The target here is the ribonuclease P protein component from Gammaproteobacteria, the protein partner of the RNA in the enzyme that trims the 5′ ends of precursor tRNAs. The sequence shown may be only one domain of it.

Target sequence: MTEYCFPRHVRLLNAGDYQSVFNDTSSKVFAGEFLLLARKRDDDQTRLGLIVSKKTDKRAVGRNRIKRLVRDSFRHHKIPLSGLDIVFLARHGIKELENADLHNRLDKAWDQLAKKALKPTQNKKRDQSRQK

The binder is a nanobody of 116 residues, numbered straight along the chain shown rather than by an antibody scheme.

Starting design: EVQLVESGGGLVQAGGSLGLSCSASGLTDDTFSLGWYRQAPGKQREFVARIFIFGIISYADTVKGRFTISRDNAKNTVYLQMNSLKPEDTAVYYCSSEDVRDRWYWGQGTLVTVSS

In silico complex, binder last:
């Protein structure tokens, strides 16, 4: 496939979809220049939403490059990510990453996200961190 | 270092209103959310309200429509306006901050007592 496919049924479509992931985040992967958030679904569908702001890259072409790379990487990882609503959050510095570097980091991050989604230990860990 | 200092707690009659403030210092680009939790006597600490980066706001179902969280970025202050208060809202209220590395920071808490 020469261009990645990102149809409506694999997209977070509105602000409410994004809100749901933030409200009920079950796993989070910090990758320096980006962050992945996931919410568990009750079915085996997988959806992705992207947040790439002007603070990340002032130029629309730059923001679109990041979105394209993320969507392409996501397309190759949907089966391991089954049952998740996911938000990709671009952070400062991501525009400086070359395409290959970003792609490699994304591939690792999806795998980490999938593993964390299988292990329901985050509530116990968060309760302990609250006491600090 | 991140420091969070709550103020505004006190005694209020049921049906009344009370505003809480949280002064935050030492926040960094790693800050992911700021918010409020509460702990009633003999109960676990529970989520109340949270402002995420990019301004996304979340409320616990038990406070939706009655409580409003807001932030003054210039003052690094987070507010919780509590209206239509009930005796069940009696708790110590904690300001919280979460960073992108899942580290959590807490204030000392401020007591809110709602009398019937």
């Amino acid at each position: 496939m020469t261009e990645y496919c990102f149809p409506r049924h694999v997209r977070l479509l509105n602000a409410g979809d994004y809100q749901s992931v933030f409200n009920d985040t079950s796993s989070k992967v910090f990758a320096g220049e980006f962050l992945l958030l996931a919410r568990k679904r009750d079915d085996d569908q997988t959806r992705l939403g992207l947040i790439v702001s002007k603070k990340t890259d002032k130029r629309a072409v730059g923001r679109n490059r990041i979105k394209r790379l993320v969507r392409d990487s996501f397309r190759h990882h949907k089966i391991p990510l089954s049952g998740l609503d996911i938000v990709f959050l671009a952070r400062h510095g991501i525009k400086e990453l070359e395409n290959a570097d970003l792609h490699n980091r994304l591939d690792k991050a999806w795998d980490q996200l999938a593993k964390k989604a299988l292990k329901p230990t985050q509530n116990k860990k968060r309760d302990q961190s609250r006491q600090k | 270092e991140v420091q969070l200092v709550e103020s505004g707690g006190g005694l209020v009659q049921a049906g009344g209103s009370l505003g809480l403030s949280c002064s935050a210092s030492g926040l960094t680009d790693d800050t992911f959310s700021l918010g409020w939790y509460r702990q009633a006597p003999g109960k676990q600490r529970e989520f109340v309200a949270r402002i995420f980066i990019f301004g996304i706001i979340s409320y616990a179902d038990t406070v939706k429509g009655r409580f409003t969280i807001s932030r003054d970025n210039a003052k690094n202050t987070v507010y919780l306006q509590m209206n239509s208060l009930k005796p069940e809202d009696t708790a110590v209220y904690y300001c919280s901050s979460e960073d992108v590395r899942d580290r959590w920071y807490w204030g000392q808490g401020t007591l809110v007592t709602v009398s019937s």

No one has tested any of this at the bench: the structures and the outcomes are all computed, with binding judged from how a model rates each interface.

The starting design sits with all three CDRs on the target. In CDR1, Phe32 packs on the target's Phe22, Leu35 and Leu37, while Asp30 forms a salt bridge with the target's Arg91 and the backbone of Asp29 hydrogen-bonds to that same arginine. In CDR2, Phe52 and Ile56 pack on Phe22, Ile53 and Phe54 reach Leu89, the backbone of Ile57 bonds to Gln19, and Ser58 bonds to Asn23. In CDR3, Glu98 and Asp102 form salt bridges with Lys28, the backbone of Asp99 bonds to Lys28 too, Val100 and Arg101 pack on Phe30, and Trp104 lies on Arg130. Each design below changes two residues of the best design so far, and a pair is kept only if predicted binding improves.

The first design combines aspartate 29 to glycine in CDR1 with isoleucine 57 to serine in CDR2. Predicted binding is much weaker, so neither is kept. Both original residues hold the target through their backbones, to Arg91 and Gln19, and the model no longer places the binder reliably. Glycine makes a backbone more flexible, which may loosen the first of those bonds, but the pair can't be separated.

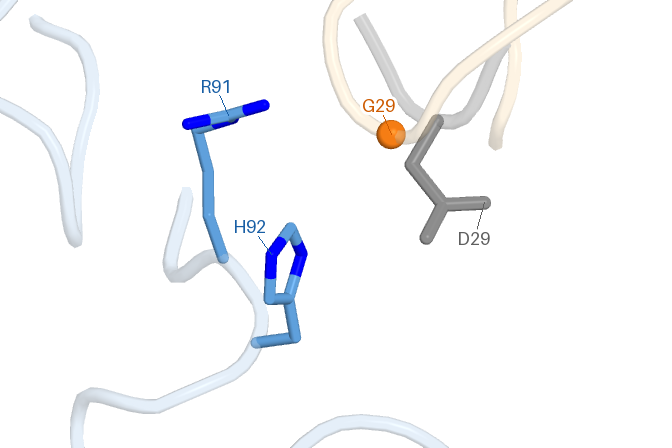
Close-up of aspartate 29 to glycine, with the old side chain in gray, the new one in orange, and the target's Arg91 and His92 in blue. Each close-up shows one of several predicted models, with close polar atoms joined by dashes; the text counts only contacts that most of the models share.

Next come phenylalanine 52 to tyrosine and isoleucine 56 to leucine, both in CDR2. Predicted binding is weaker, and the best design so far stays as it was. Locally this looks fine: Tyr52 still packs on the target's Phe22 and adds a side-chain hydrogen bond to its backbone, and Leu56 touches Tyr18 as well as Phe22. However, the bond from the backbone of Asp99 to Lys28 disappears, which may offset those gains.

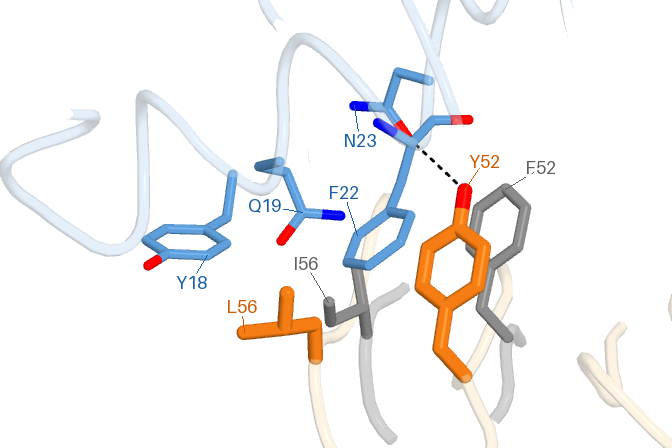
Close-up of isoleucine 56 to leucine and phenylalanine 52 to tyrosine, with the target's Tyr18, Gln19, Phe22 and Asn23.

Phenylalanine 32 to tryptophan is then paired with phenylalanine 52 to threonine. Together they are predicted to be very harmful, and both are dropped. Phe32 had covered Phe22, Leu35 and Leu37, and Phe52 had also packed on Phe22. No trustworthy arrangement survives to show what replaces them. Threonine is smaller and more polar than phenylalanine, so lost greasy contact is a likely factor, though the bulkier tryptophan could matter as well.

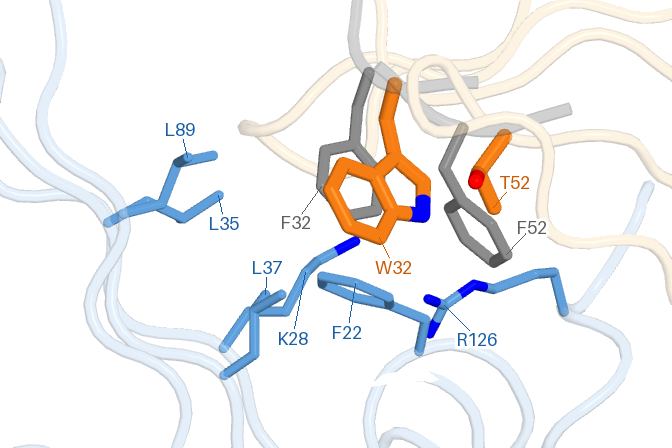
Close-up of phenylalanine 32 to tryptophan and phenylalanine 52 to threonine, with the target's Phe22, Lys28, Leu35, Leu37, Leu89 and Arg126.

In CDR3, valine 100 to isoleucine goes in with arginine 101 to leucine. Predicted binding is much weaker, and the pair is rejected. Val100 had packed on Phe30 and Leu35, and Arg101 on Phe30. Both replacements are hydrophobic, so greasiness alone evidently isn't enough here; with no dependable pose, the contacts don't say why.

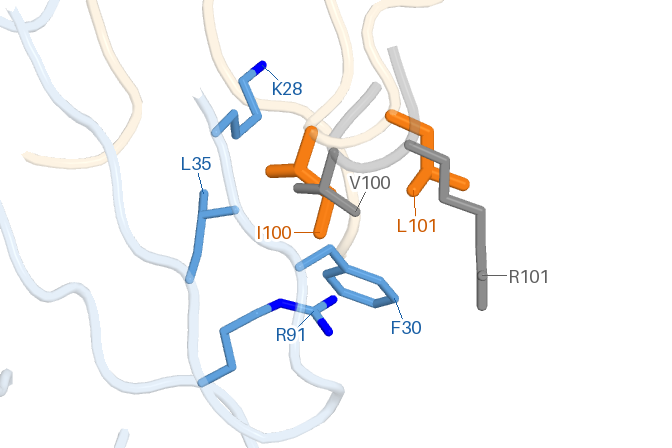
Close-up of valine 100 to isoleucine and arginine 101 to leucine, with the target's Lys28, Phe30, Leu35 and Arg91.

Isoleucine 56 to valine and arginine 101 to aspartate make up the following design, which is also predicted to bind much more weakly and is not kept. Ile56 had packed on Phe22 and Arg101 on Phe30, and the model loses its grip on the whole arrangement. The valine is a small trim, whereas the aspartate reverses a charge, so the second is the likelier culprit, but nothing isolates it.

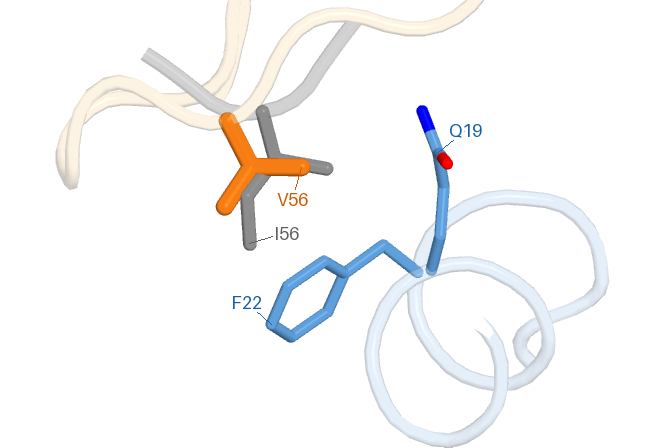
Close-up of isoleucine 56 to valine, with the target's Gln19 and Phe22.

Phenylalanine 52 to asparagine is tried with tryptophan 104 to tyrosine. The combination is predicted to be very harmful, leaving the best design so far unchanged. Phe52 had packed on Phe22 and Trp104 on Arg130; neither contact can be traced in the new model. Swapping an aromatic ring for a polar asparagine against a phenylalanine is a poor match, which may explain part of the loss.

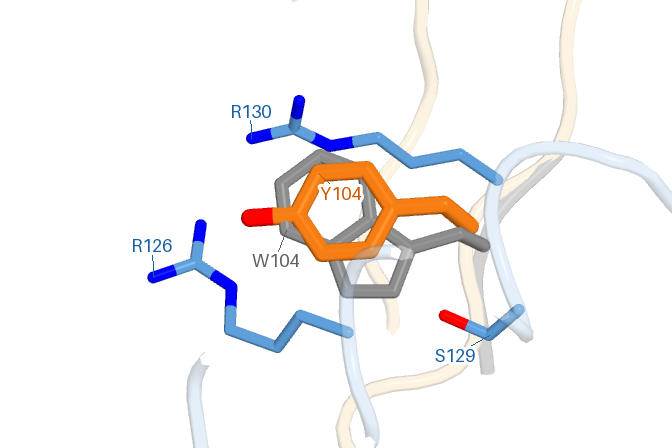
Close-up of tryptophan 104 to tyrosine, laid onto the earlier design's pose, with the target's Arg126, Ser129 and Arg130.

Phenylalanine 32 to threonine joins aspartate 99 to alanine. Predicted binding drops sharply, and neither mutation stays. Phe32 had filled the patch of Phe22, Leu35 and Leu37, while Asp99 had bonded to Lys28 through its backbone, which alanine also has. Losing the ring at 32 is therefore the easier loss to explain, although no reliable pose confirms it.

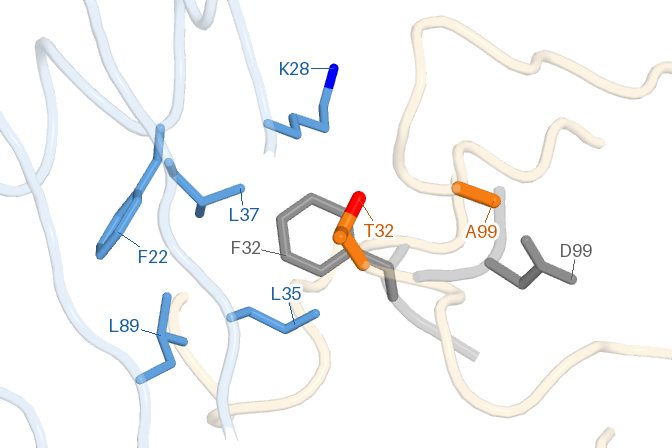
Close-up of phenylalanine 32 to threonine and aspartate 99 to alanine, with the target's Phe22, Lys28, Leu35, Leu37 and Leu89.

Two CDR3 mutations follow, valine 100 to phenylalanine and tryptophan 104 to tyrosine. Predicted binding is weaker, and the pair is set aside. Phe100 keeps Phe30 and Leu35 and gains Arg91, while Tyr104 moves from Arg130 to Arg126. The Asp99 backbone bond to Lys28 is lost again, perhaps because the larger ring disturbs its neighbor.

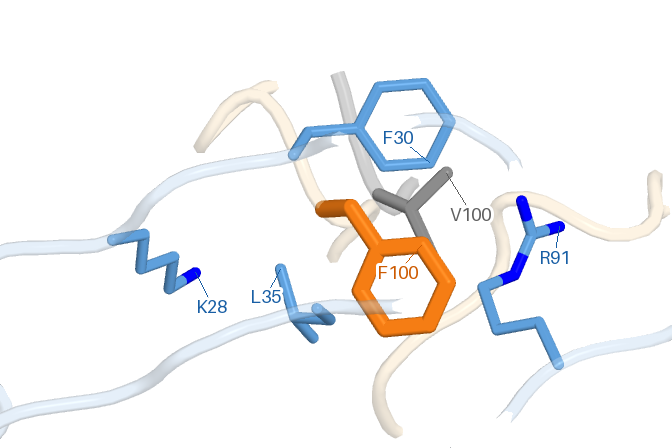
Close-up of valine 100 to phenylalanine, with the target's Lys28, Phe30, Leu35 and Arg91.

Now aspartate 30 to asparagine, in CDR1, is combined with aspartate 102 to serine, in CDR3. Predicted binding is stronger, and this becomes the best design so far. Both salt bridges turn into hydrogen bonds: Asn30 to Arg91, Ser102 to Lys28. A neutral polar group pays less to shed its water than a charged one, which may be why the exchange is favorable; Glu98 still offers Lys28 a negative partner. The two mutations share the credit.

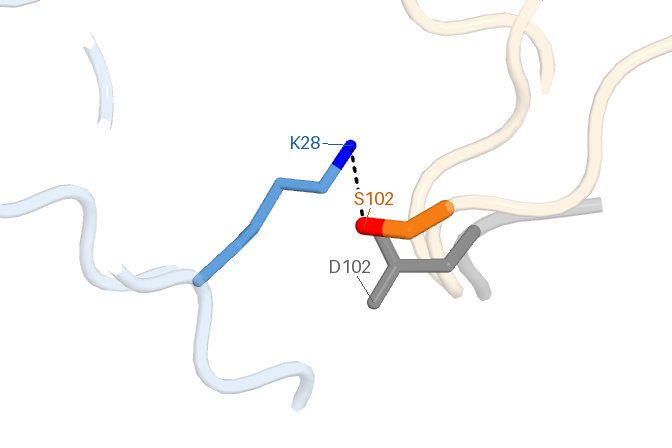
Close-up of aspartate 102 to serine, with the target's Lys28.

On this new background, Phe32 also touches Lys28, and Trp104 makes only slight contact with Gln131 and Lys132. Phenylalanine 32 to leucine with tryptophan 104 to tyrosine gives much weaker predicted binding, so both are discarded. Leu32 keeps only Leu35 of four contacts, as one might expect from a smaller side chain without a ring. Tyr104 does pack on Arg130, but the Asp99 bond to Lys28 goes.

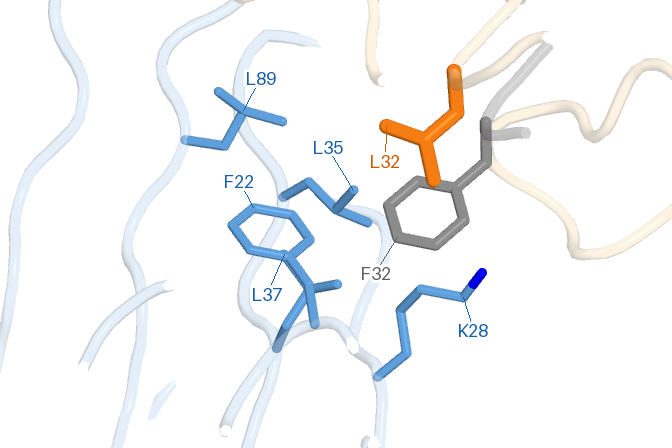
Close-up of phenylalanine 32 to leucine, with the target's Phe22, Lys28, Leu35, Leu37 and Leu89.

Serine 58 to leucine, in CDR2, comes with tyrosine 105 to glutamate, in CDR3. Predicted binding is weaker, and the mutations are not carried forward. Leu58 packs on Gln19, Phe22 and Asn23 but gives up the serine's hydrogen bond to Asn23, a polar partner that leucine cannot satisfy. Glu105 loses a faint contact with Lys132. Either change could be responsible.

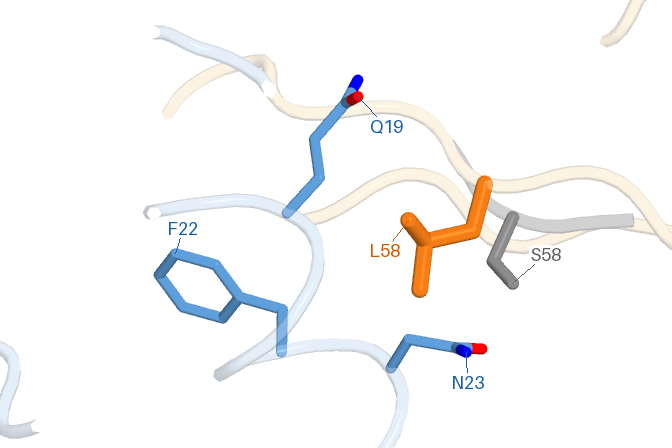
Close-up of serine 58 to leucine, with the target's Gln19, Phe22 and Asn23.

Phenylalanine 32 to leucine returns, this time with aspartate 99 to glutamate. This pair is predicted to be very harmful, and the best design so far stands. The model finds no dependable placement, so the fate of the patch under residue 32 and of the backbone bond at 99 can't be read. Glutamate keeps the charge but is longer, and its share of the damage is unknown.

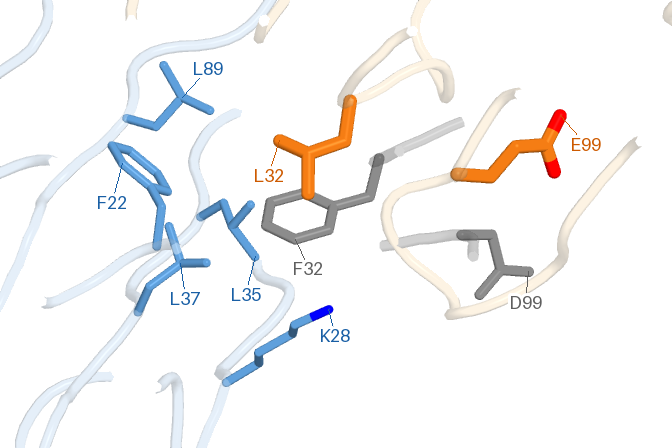
Close-up of phenylalanine 32 to leucine and aspartate 99 to glutamate, with the target's Phe22, Lys28, Leu35, Leu37 and Leu89.

Serine 102 to aspartate, which restores the starting residue, is paired with tryptophan 104 to tyrosine. Predicted binding is weaker, and Ser102 and Trp104 both remain. The salt bridge to Lys28 comes back in place of the hydrogen bond, yet brings no net benefit. Tyr104 only grazes Arg126, Gln128 and Gln131. The result fits a preference for a neutral residue at 102, without proving it.

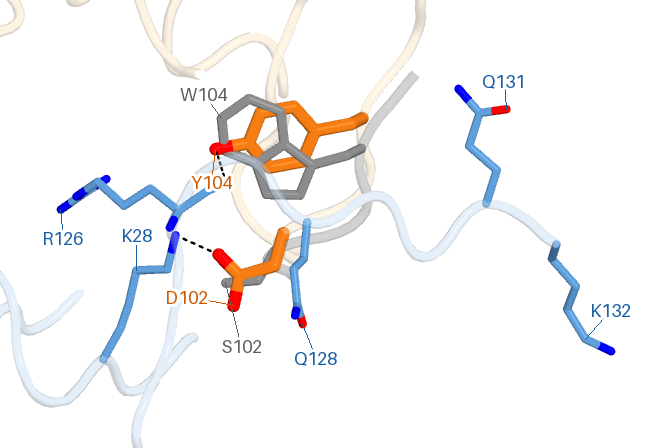
Close-up of tryptophan 104 to tyrosine and serine 102 to aspartate, with the target's Lys28, Arg126, Gln128, Gln131 and Lys132.

Phenylalanine 32 to aspartate and serine 58 to histidine are tested together. Predicted binding is much weaker, and the pair is dropped. Phe32 had packed on Phe22, Lys28, Leu35 and Leu37, and Ser58 had bonded to Asn23; no credible pose remains. A negative charge facing mostly hydrophobic residues is a plausible cause, despite Lys28 nearby.

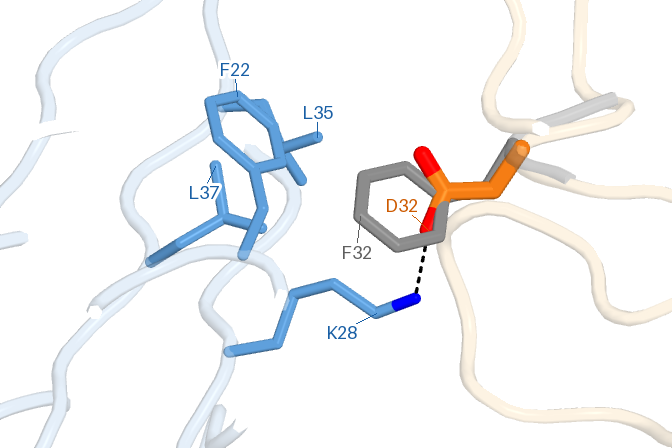
Close-up of phenylalanine 32 to aspartate, with the target's Phe22, Lys28, Leu35 and Leu37.

Phenylalanine 52 to methionine goes with tryptophan 104 to alanine. The two are predicted to be very harmful, and neither is kept. Met52 still packs on Phe22, while Ala104 loses the slight touch on Gln131 and Lys132, and the whole binder shifts on the target. Such small local changes don't account for so large a drop.

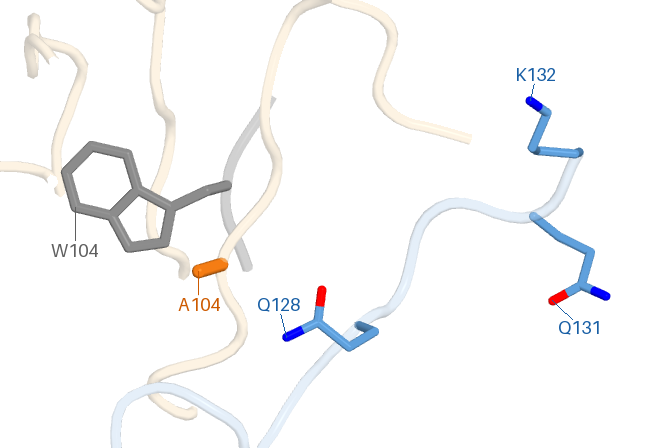
Close-up of tryptophan 104 to alanine, with the target's Gln128, Gln131 and Lys132.

Phenylalanine 32 to leucine appears once more, now with isoleucine 53 to tyrosine. Predicted binding is weaker, so the best design so far holds. Leu32 again keeps only Leu35, and Tyr53 merely grazes Leu89, where Ile53 had packed in the starting design. The binder shifts, and Phe54 picks up Phe22, which doesn't make up for the thinner hydrophobic contact.

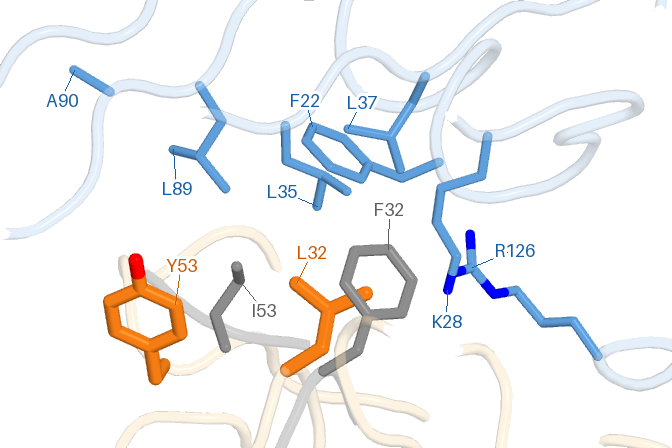
Close-up of phenylalanine 32 to leucine and isoleucine 53 to tyrosine, with the target's Phe22, Lys28, Leu35, Leu37, Leu89, Ala90 and Arg126.

Next, phenylalanine 32 to tyrosine is joined by phenylalanine 54 to isoleucine. Predicted binding is stronger, and both mutations are carried forward. Tyr32 still packs on Lys28, Leu35 and Leu37 but leaves Phe22; Ile54 swaps Ile51 for Phe22 and keeps Leu89. So Phe22 stays covered, from CDR2 instead. Tyrosine preserves the aromatic ring, which probably helps it hold this patch, but the gain belongs to the pair.

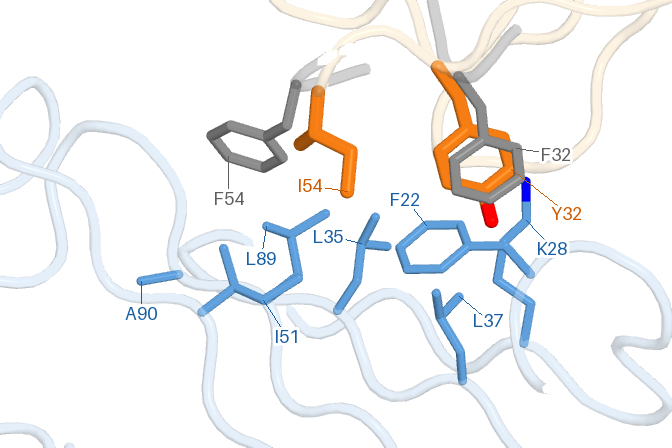
Close-up of phenylalanine 32 to tyrosine and phenylalanine 54 to isoleucine, with the target's Phe22, Lys28, Leu35, Leu37, Ile51, Leu89 and Ala90.

Then aspartate 29 to tyrosine meets tyrosine 32 to arginine, both in CDR1. Predicted binding is much weaker, and both are rejected. Asp29 had bonded to Arg91 through its backbone, and Tyr32 had packed on Lys28, Leu35 and Leu37; no reliable pose is left. Arginine puts a positive charge near Lys28, a likely source of repulsion.

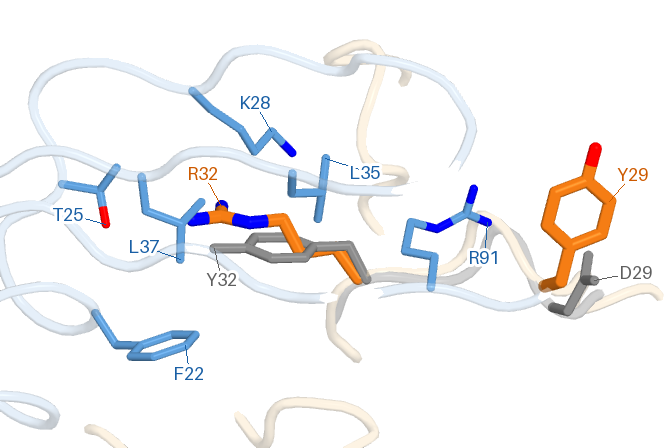
Close-up of tyrosine 32 to arginine and aspartate 29 to tyrosine, laid onto the earlier design's pose, with the target's Phe22, Thr25, Lys28, Leu35, Leu37 and Arg91.

The best design overall is therefore the one carrying asparagine 30, tyrosine 32, isoleucine 54 and serine 102. Its predicted binding is much stronger than that of the starting design, though the model is only moderately confident in the interface.

Best design: EVQLVESGGGLVQAGGSLGLSCSASGLTDNTYSLGWYRQAPGKQREFVARIFIIGIISYADTVKGRFTISRDNAKNTVYLQMNSLKPEDTAVYYCSSEDVRSRWYWGQGTLVTVSS

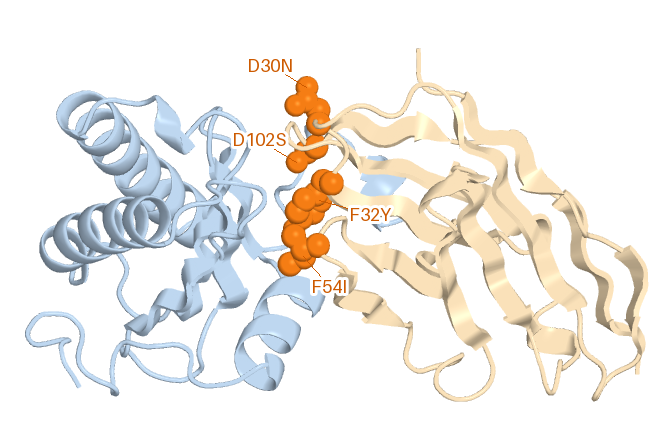
The whole complex of the final design, with the target in pale blue, the binder in pale orange, and the side chains that differ from the start as orange spheres.

What the predictions favor on this target is a hydrophobic core with neutral polar contacts around it. Binder position 32 carries much of that core, against Leu35, Leu37 and the length of Lys28. It favors phenylalanine or tyrosine; every design with leucine, threonine, aspartate, arginine or tryptophan there does worse, always alongside a second mutation. Positions 52, 54 and 56 cover Phe22, and 54 also reaches Leu89. Keep phenylalanine at 52 and isoleucine at 56, since no replacement tried at either improves matters, and isoleucine at 54 looks good as part of its pair.

Around the core, asparagine 30 facing Arg91 and serine 102 facing Lys28 seem better than aspartates, while Glu98 keeps its salt bridge to Lys28. Ser58 suits Asn23; leucine and histidine there both come with losses. In CDR3, keep Val100 and Arg101 against Phe30. Leave Asp29, Ile57 and Asp99 alone as well: their bonds run through the backbone, yet every design that changes them is predicted to be much worse. Trp104 is the puzzle, because its contacts are slight by the later designs, but no design that replaces it improves. Since all mutations came in pairs, treat these as leanings, and test single changes before relying on any one of them.